The target is prefoldin subunit beta from Archaea: MVELNLTPHLQEKLEQAQKLQGELEVIVAQRYQLEVSLKEVEKSLEELEKVGDDAPIYKHVGSILVRAKSKDEVKKELEEKKEMLELRIKAVQRQQELLQKKYEEIQREFAAAYGGGAVSG

The starting binder is a nanobody, numbered sequentially rather than by an antibody scheme: QVQLQESGGGLVQAGGSLRLTCALSERIFRRYSMGWFRQPPGKEREFVASLSKNSVLTHYTDSVKGRFTISRDNAENTLYLQMNSLKTEDTAVYYCAASRYFVPGVAEFYDYWGQGTQVTVSS

Structure prediction before any mutation:
């Protein structure tokens, strides 16, 4: 009955909700990947702080391992990457919040249209 | 083919907590959006909470927000409803439900239903 009786407006909203679900799946996956990358950078910075100033430090350049010029060079590169990841994560979080709010609005429209109050006989 | 079985209901004092469990058959569990509904004594069945098939989107009726949490464990094919700060008004038969589609908090969009589990909250 309900599927057969959707107004054009509610059908449009159902389609929007399906699209939002797909978009949110992508955004959640993106956020997870960024958060994993951030944790890796934070761990690298933590381990770097334990290394003496004169210790050899190597970094990957493609498929080869290259000796870094200094501990400070590596620290600066990692700090810049951390800052970029933090900014990206904040942007993705804001996008996720916006889409979640739109989804909740659609839920309320369906609740209002099909409202399940007690009905006296 | 989808079969749903609720458990975890019982008698609990107001302010207490209870965790409801809904076991689903293993067929295509991750393809289903899930919901919890309840039927209080002498009243029509009403929406409680829903969870999208990828567990990204949740929705709660206003009276349970902040107290109830819907979740699923895809490895165990299990849906949960954690119920905290229970009130006597929460007394009802609780049903889990499943749909292949996006599901508003509206019973008519759910294709499969369990038999229900009784939750009684005493004052």
């Amino acid at each position: 009955m309900v599927e057969l009786n959707l107004t054009p407006h509610l059908q449009e909203k159902l389609e929007q909700a399906q699209k939002l679900q797909g978009e949110l799946e992508v955004i959640v996956a993106q956020r997870y990947q960024l958060e994993v990358s951030l944790k890796e950078v934070e761990k690298s910075l933590e381990e770097l702080e334990k290394v003496g100033d004169d210790a050899p430090i190597y970094k990957h350049v493609g498929s080869i391992l290259v000796r870094a010029k200094s501990k400070d060079e590596v620290k600066k590169e990692l700090e810049e990457k951390k800052e970029m990841l933090e900014l990206r994560i904040k942007a993705v979080q804001r996008q996720q919040e916006l889409l979640q709010k739109k989804y909740e609005e659609i839920q309320r429209e369906f609740a209002a249209a099909y409202g399940g109050g007690a009905v006296s006989g | 083919q989808v079969q749903l079985q609720e458990s975890g209901g019982g008698l609990v004092q107001a302010g207490g907590s209870l965790r409801l469990t809904c076991a689903l058959s293993e067929r295509i569990f991750r393809r289903y959006s899930m919901g919890w509904f309840r039927q209080p004594p002498g009243k029509e069945r009403e929406f409680v909470a829903s969870l999208s098939k990828n567990s990204v989107l949740t929705h709660y009726t206003d009276s349970v927000k902040g107290r109830f949490t819907i979740s699923r464990d895809n490895a165990e094919n299990t849906l949960y409803l954690q119920m905290n700060s229970l009130k006597t008004e929460d007394t009802a038969v609780y049903y889990c439900a499943a749909s292949r589609y996006f599901v508003p908090g509206v019973a008519e969009f759910y294709d499969y239903w369990g038999q229900g589990t009784q939750v009684t909250v005493s004052s």

Nothing here is measured: all structures and binding effects are computational predictions.

## Mutant 1

Bearing V56E, L57F and F109I, the binder is predicted to bind less strongly than the template, our best design so far and for now the starting sequence. Originally, binder V56 and L57 in CDR2 share target L24, while F109 in CDR3 meets target L6, F110 and Y114. The mutant has no reliable pose, though a new acid near target E25 could plausibly hurt.

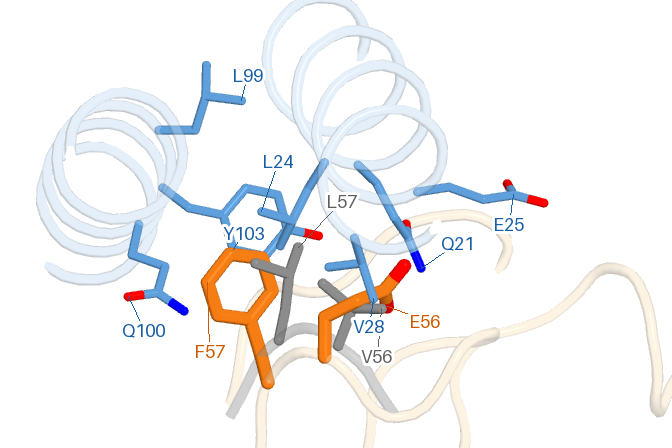
V56E and L57F near target L24, E25 and V28, with old side chains gray, new ones orange and target residues blue. Throughout, dashed lines are the polar contacts of just the one model drawn; the text counts only contacts that most of the models share.

## Mutant 2

The binder bearing V56L is expected to stick better than the template. Leucine keeps valine's contacts with target L24 and V28 and also reaches E25, so extra nonpolar length seems to suit this helix. Binder N54 gains a hydrogen bond to target Q21's backbone. We carry V56L forward.

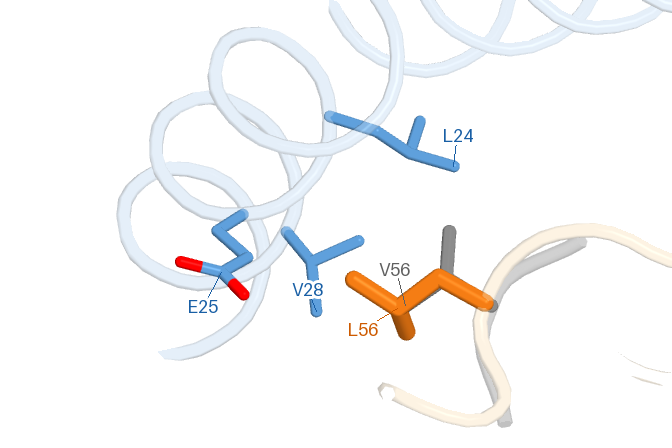
V56L beside target L24, E25 and V28.

## Mutant 3

The model suggests that G105Y and F109T leave affinity far lower than before. Binder G105 had a backbone hydrogen bond to target Q107, and F109 lay against target L4, L6, F110 and Y114. With no trustworthy pose, we can only suspect crowding by tyrosine or lost nonpolar cover with threonine.

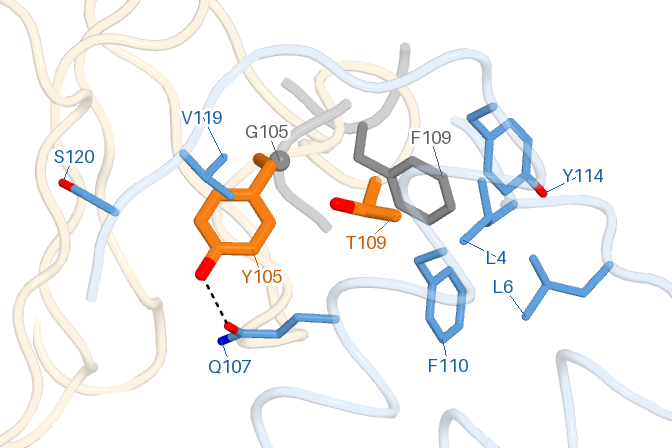
G105Y and F109T near target L4, L6, Q107, F110 and Y114.

## Mutant 4

With N54S, H59M and V103I, we expect the binder to bind more strongly. Serine keeps the hydrogen bond to target E25 but loses the one to Q21. Methionine trades histidine's bond to target E104 for contact with Y103 and V119. Binder I103 meets target L14 and F110, where valine made a backbone bond to Q107.

More nonpolar contact may explain the gain, but the whole pose shifts, bringing framework F47 against target V119, so no single replacement gets the credit. All three enter the template.

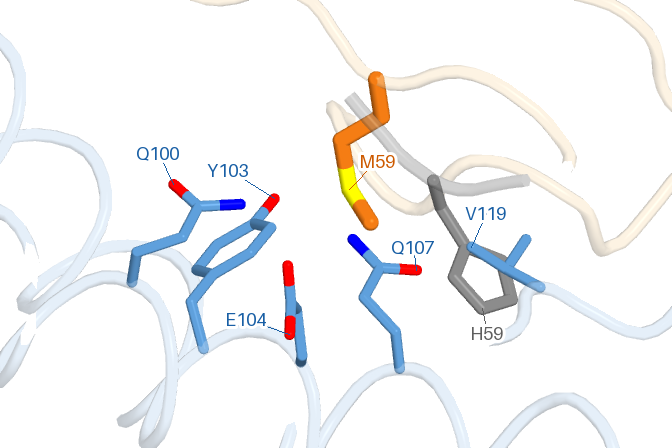
H59M among target Y103, E104, Q107 and V119.

## Mutant 5

What L56F, Y101M and Y112F produce is much weaker predicted binding. Binder L56 rested on target E25 and V28, Y101 met target L14, and Y112 had no steady partner. A ring may be too bulky at 56, or missed at 101, but the pose is too uncertain to tell.

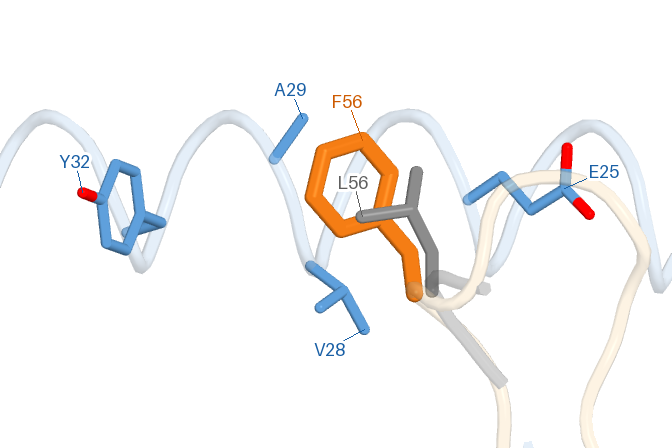
L56F near target E25, V28, A29 and Y32.

## Mutant 6

Computed against the template, M34T with T58P is positive for binding. Binder position 34, in CDR1, has no steady target contact either way, and the new proline only grazes target S120 and G121. Proline might stiffen CDR2, but the contacts don't explain the gain. We keep both.

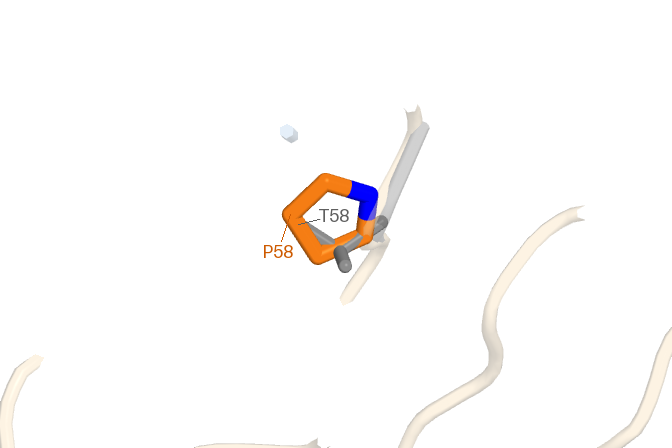
T58P, with no target residue close enough to draw.

## Mutant 7

Bearing L57R, F102G and F109L, the binder is predicted to bind far less strongly. Binder L57 covered target Q21, L24 and E25, F102 lay against target Q21 and Y103, and F109 met target L4 and F110. No dependable pose emerges. Removing two rings and adding a charge probably sacrifices too much nonpolar surface.

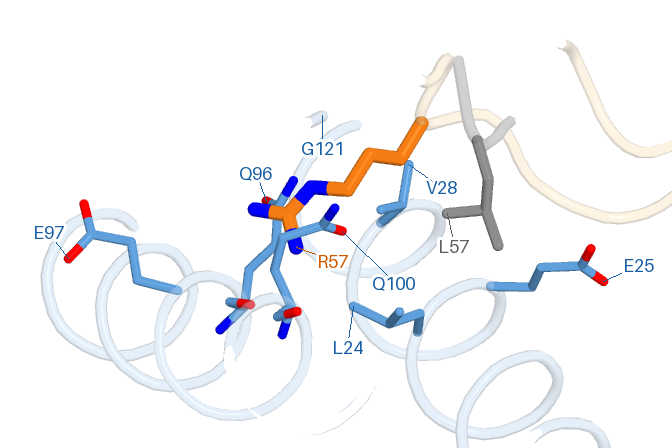
L57R, laid onto the earlier design's pose, near target L24, E25 and V28.

## Mutant 8

The binder bearing L57M and F109I is expected to stick far worse than the template. Methionine keeps target Q21 and L24 and swaps E25 for Y103, which binder M59 loses. Isoleucine keeps target L4 but lets go of F110. That lost aromatic pairing is a plausible cause, though it isn't tested alone.

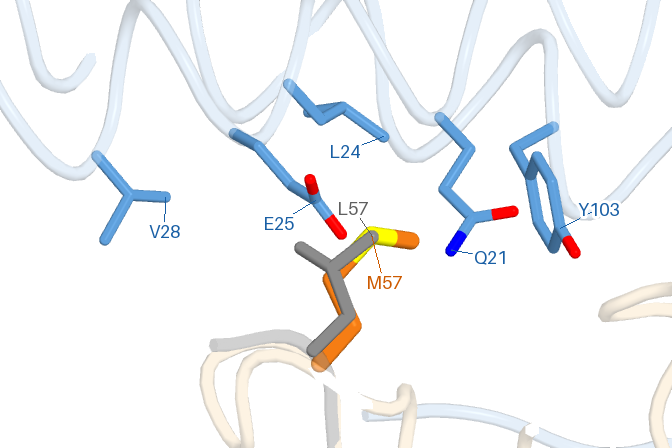
L57M among target Q21, L24, E25 and Y103.

## Mutant 9

The model suggests that L56D, F102A and F109L lower affinity. Aspartate loses leucine's hold on target E25 and V28. Alanine preserves the backbone hydrogen bond to target Y103, but not the ring's contacts with Q21 and Y103. Binder L109 still reaches target L4 and F110, so the clearer losses are at 56 and 102.

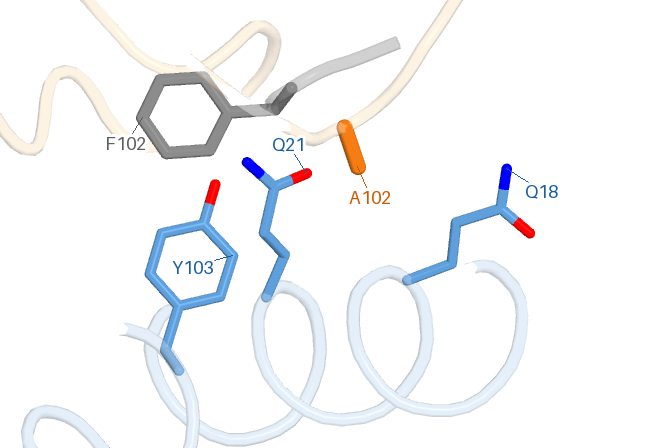
F102A near target Q18, Q21 and Y103.

## Mutant 10

Given S54Y, L56R and F109S, the binder should, by prediction, bind much less strongly. Binder S54 was hydrogen-bonded to target E25, L56 touched target E25 and V28, and F109 touched target L4 and F110. The mutant cannot be placed reliably. Arginine might have paired with E25, but any such benefit fails to rescue this combination.

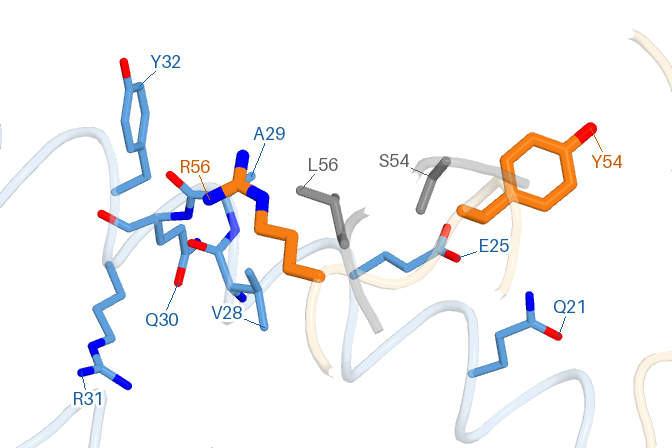
S54Y and L56R, laid onto the earlier design's pose, near target Q21, E25 and V28.

## Mutant 11

What Y101K produces is weaker predicted binding. Lysine still touches target L14, and binder E108 even picks up target L4, so no lost partner explains it. Presumably a broad ring covers leucine better than a flexible, charged chain does.

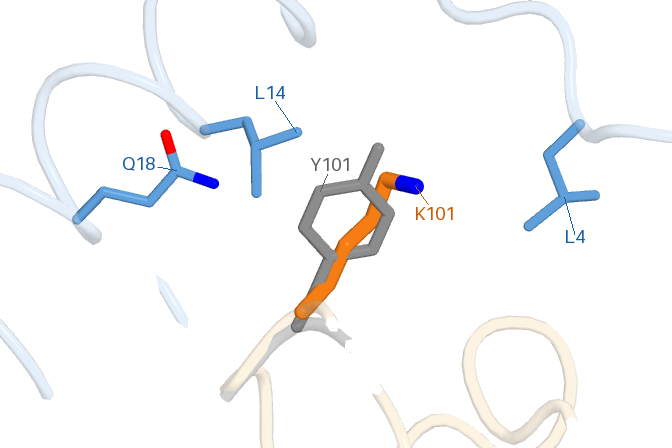
Y101K near target L4, L14 and Q18.

## Mutant 12

Computed against the template, S54D with F109M is negative for binding. Serine's hydrogen bond to target E25 gives way to two negative charges side by side. Methionine retains phenylalanine's partners, target L4 and F110. Repulsion is the natural suspect, although losing the ring may also matter.

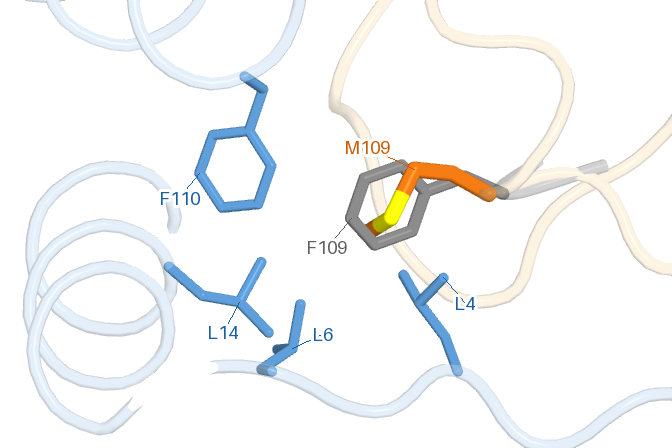
F109M among target L4, L6, L14 and F110.

## Mutant 13

Bearing P58T and P104I, the binder is predicted to bind less strongly. Threonine brushes target Q100 instead of S120 and G121, and binder M59 and K65 both lose target S120. Isoleucine keeps the backbone bond to target Q107 but gives up proline's contacts with Y103 and V119. The prolines may help shape the loops against the target's C-terminal tail.

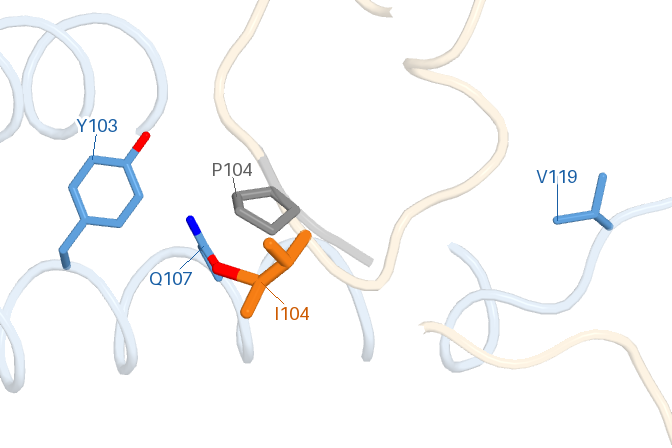
P104I near target Y103, Q107 and V119.

## Mutant 14

The binder bearing S55G and S99Q is expected to stick better than the template. Neither position touches the target steadily, before or after. Elsewhere, binder Y101 gains target Q18, F109 gains target Y114, and D111 hydrogen-bonds to target V2's backbone. The effect looks indirect, perhaps through loop shape. Both replacements go forward.

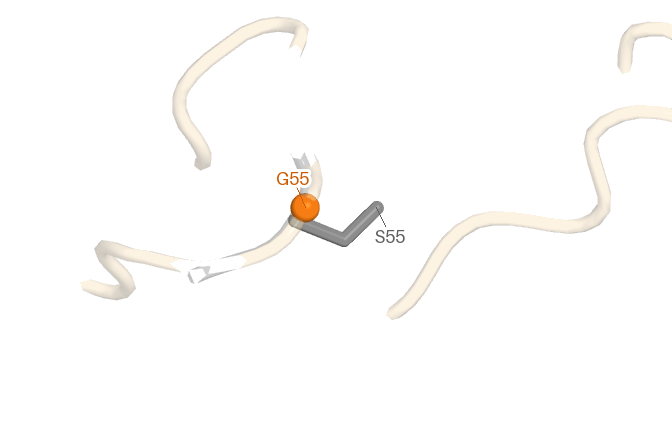
S55G, with no target residue close enough to draw.

## Mutant 15

The model suggests that P58F and F102Y leave affinity lower than before. Phenylalanine skims target S120 and G121 as proline did, and tyrosine keeps the old ring's contacts with target Q21 and Y103. However, binder S52 loses its hydrogen bond to target E25, and P104 loses target V119. The cost may lie with these neighbours.

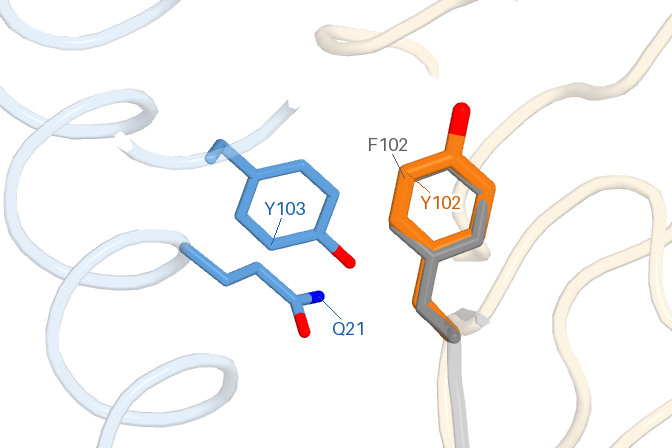
F102Y beside target Q21 and Y103.

## Mutant 16

With S54G and G105I, we expect the binder to bind less strongly. Glycine at 54 cannot make serine's hydrogen bond to target E25. Isoleucine contacts target Q107, A111 and V119, where glycine made only glancing contacts, but binder P104 loses target Y103 and its backbone bond to Q107. The added bulk may displace the loop.

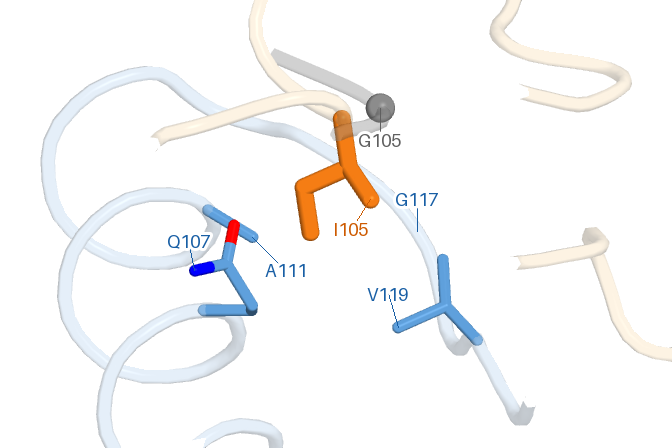
G105I among target Q107, A111, G117 and V119.

## Mutant 17

What Y101N, P104S and G105Q produce is much weaker predicted binding. Asparagine hardly reaches target L14, where tyrosine covered both L14 and Q18. Serine keeps the backbone bond to target Q107 but loses Y103 and V119. Glutamine meets target A111, while binder K65 loses its bonds to the tail. Polar side chains seem poor substitutes along this stretch.

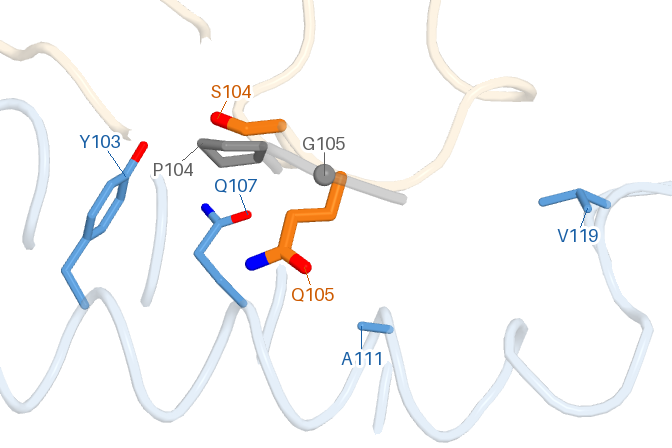
P104S and G105Q near target Y103, Q107, A111 and V119.

## The overall best design

Mutant 14 is the best, carrying M34T, N54S, S55G, V56L, T58P, H59M, S99Q and V103I. It is predicted to bind far better than the starting nanobody, with a confidently modelled interface.

Its sequence is: QVQLQESGGGLVQAGGSLRLTCALSERIFRRYSTGWFRQPPGKEREFVASLSKSGLLPMYTDSVKGRFTISRDNAENTLYLQMNSLKTEDTAVYYCAAQRYFIPGVAEFYDYWGQGTQVTVSS

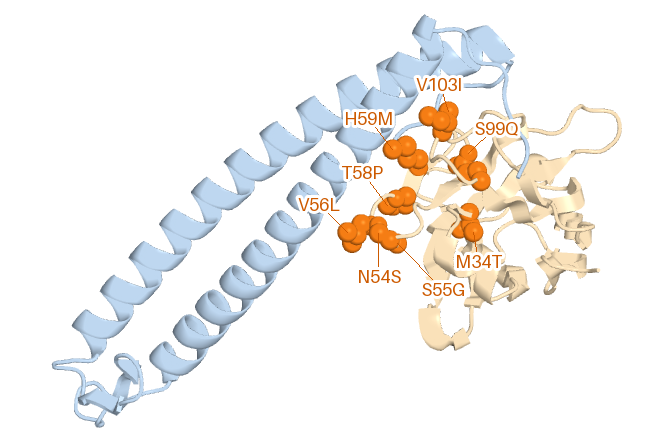
The final complex, with target pale blue, binder pale orange and side chains that differ from the start as orange spheres.

## What this target wants

In CDR2, the predictions favor small, neutral hydrogen-bond donors, S52 and S54, facing target E25. Beside them, they favor leucines at 56 and 57 along the target helix from Q21 to V28. Binder M59 meets target Y103 and S120, while framework F47, Y60 and K65 hold the target's tail.

In CDR3, they favor a largely nonpolar face: Y101 on target L14 and Q18, F102 on target Q21 and Y103, and I103, V106 and F109 around target F110. Prolines at binder positions 58 and 104 and glycine at 105 also appear worth keeping.

They disfavor acids near target E25, bulk at binder position 105, and giving up the rings at 101, 102 or 109. Every mutant that replaces F109 fares worse, though always alongside other changes. Only V56L and Y101K are tested alone, so the remaining preferences are inferences from combinations.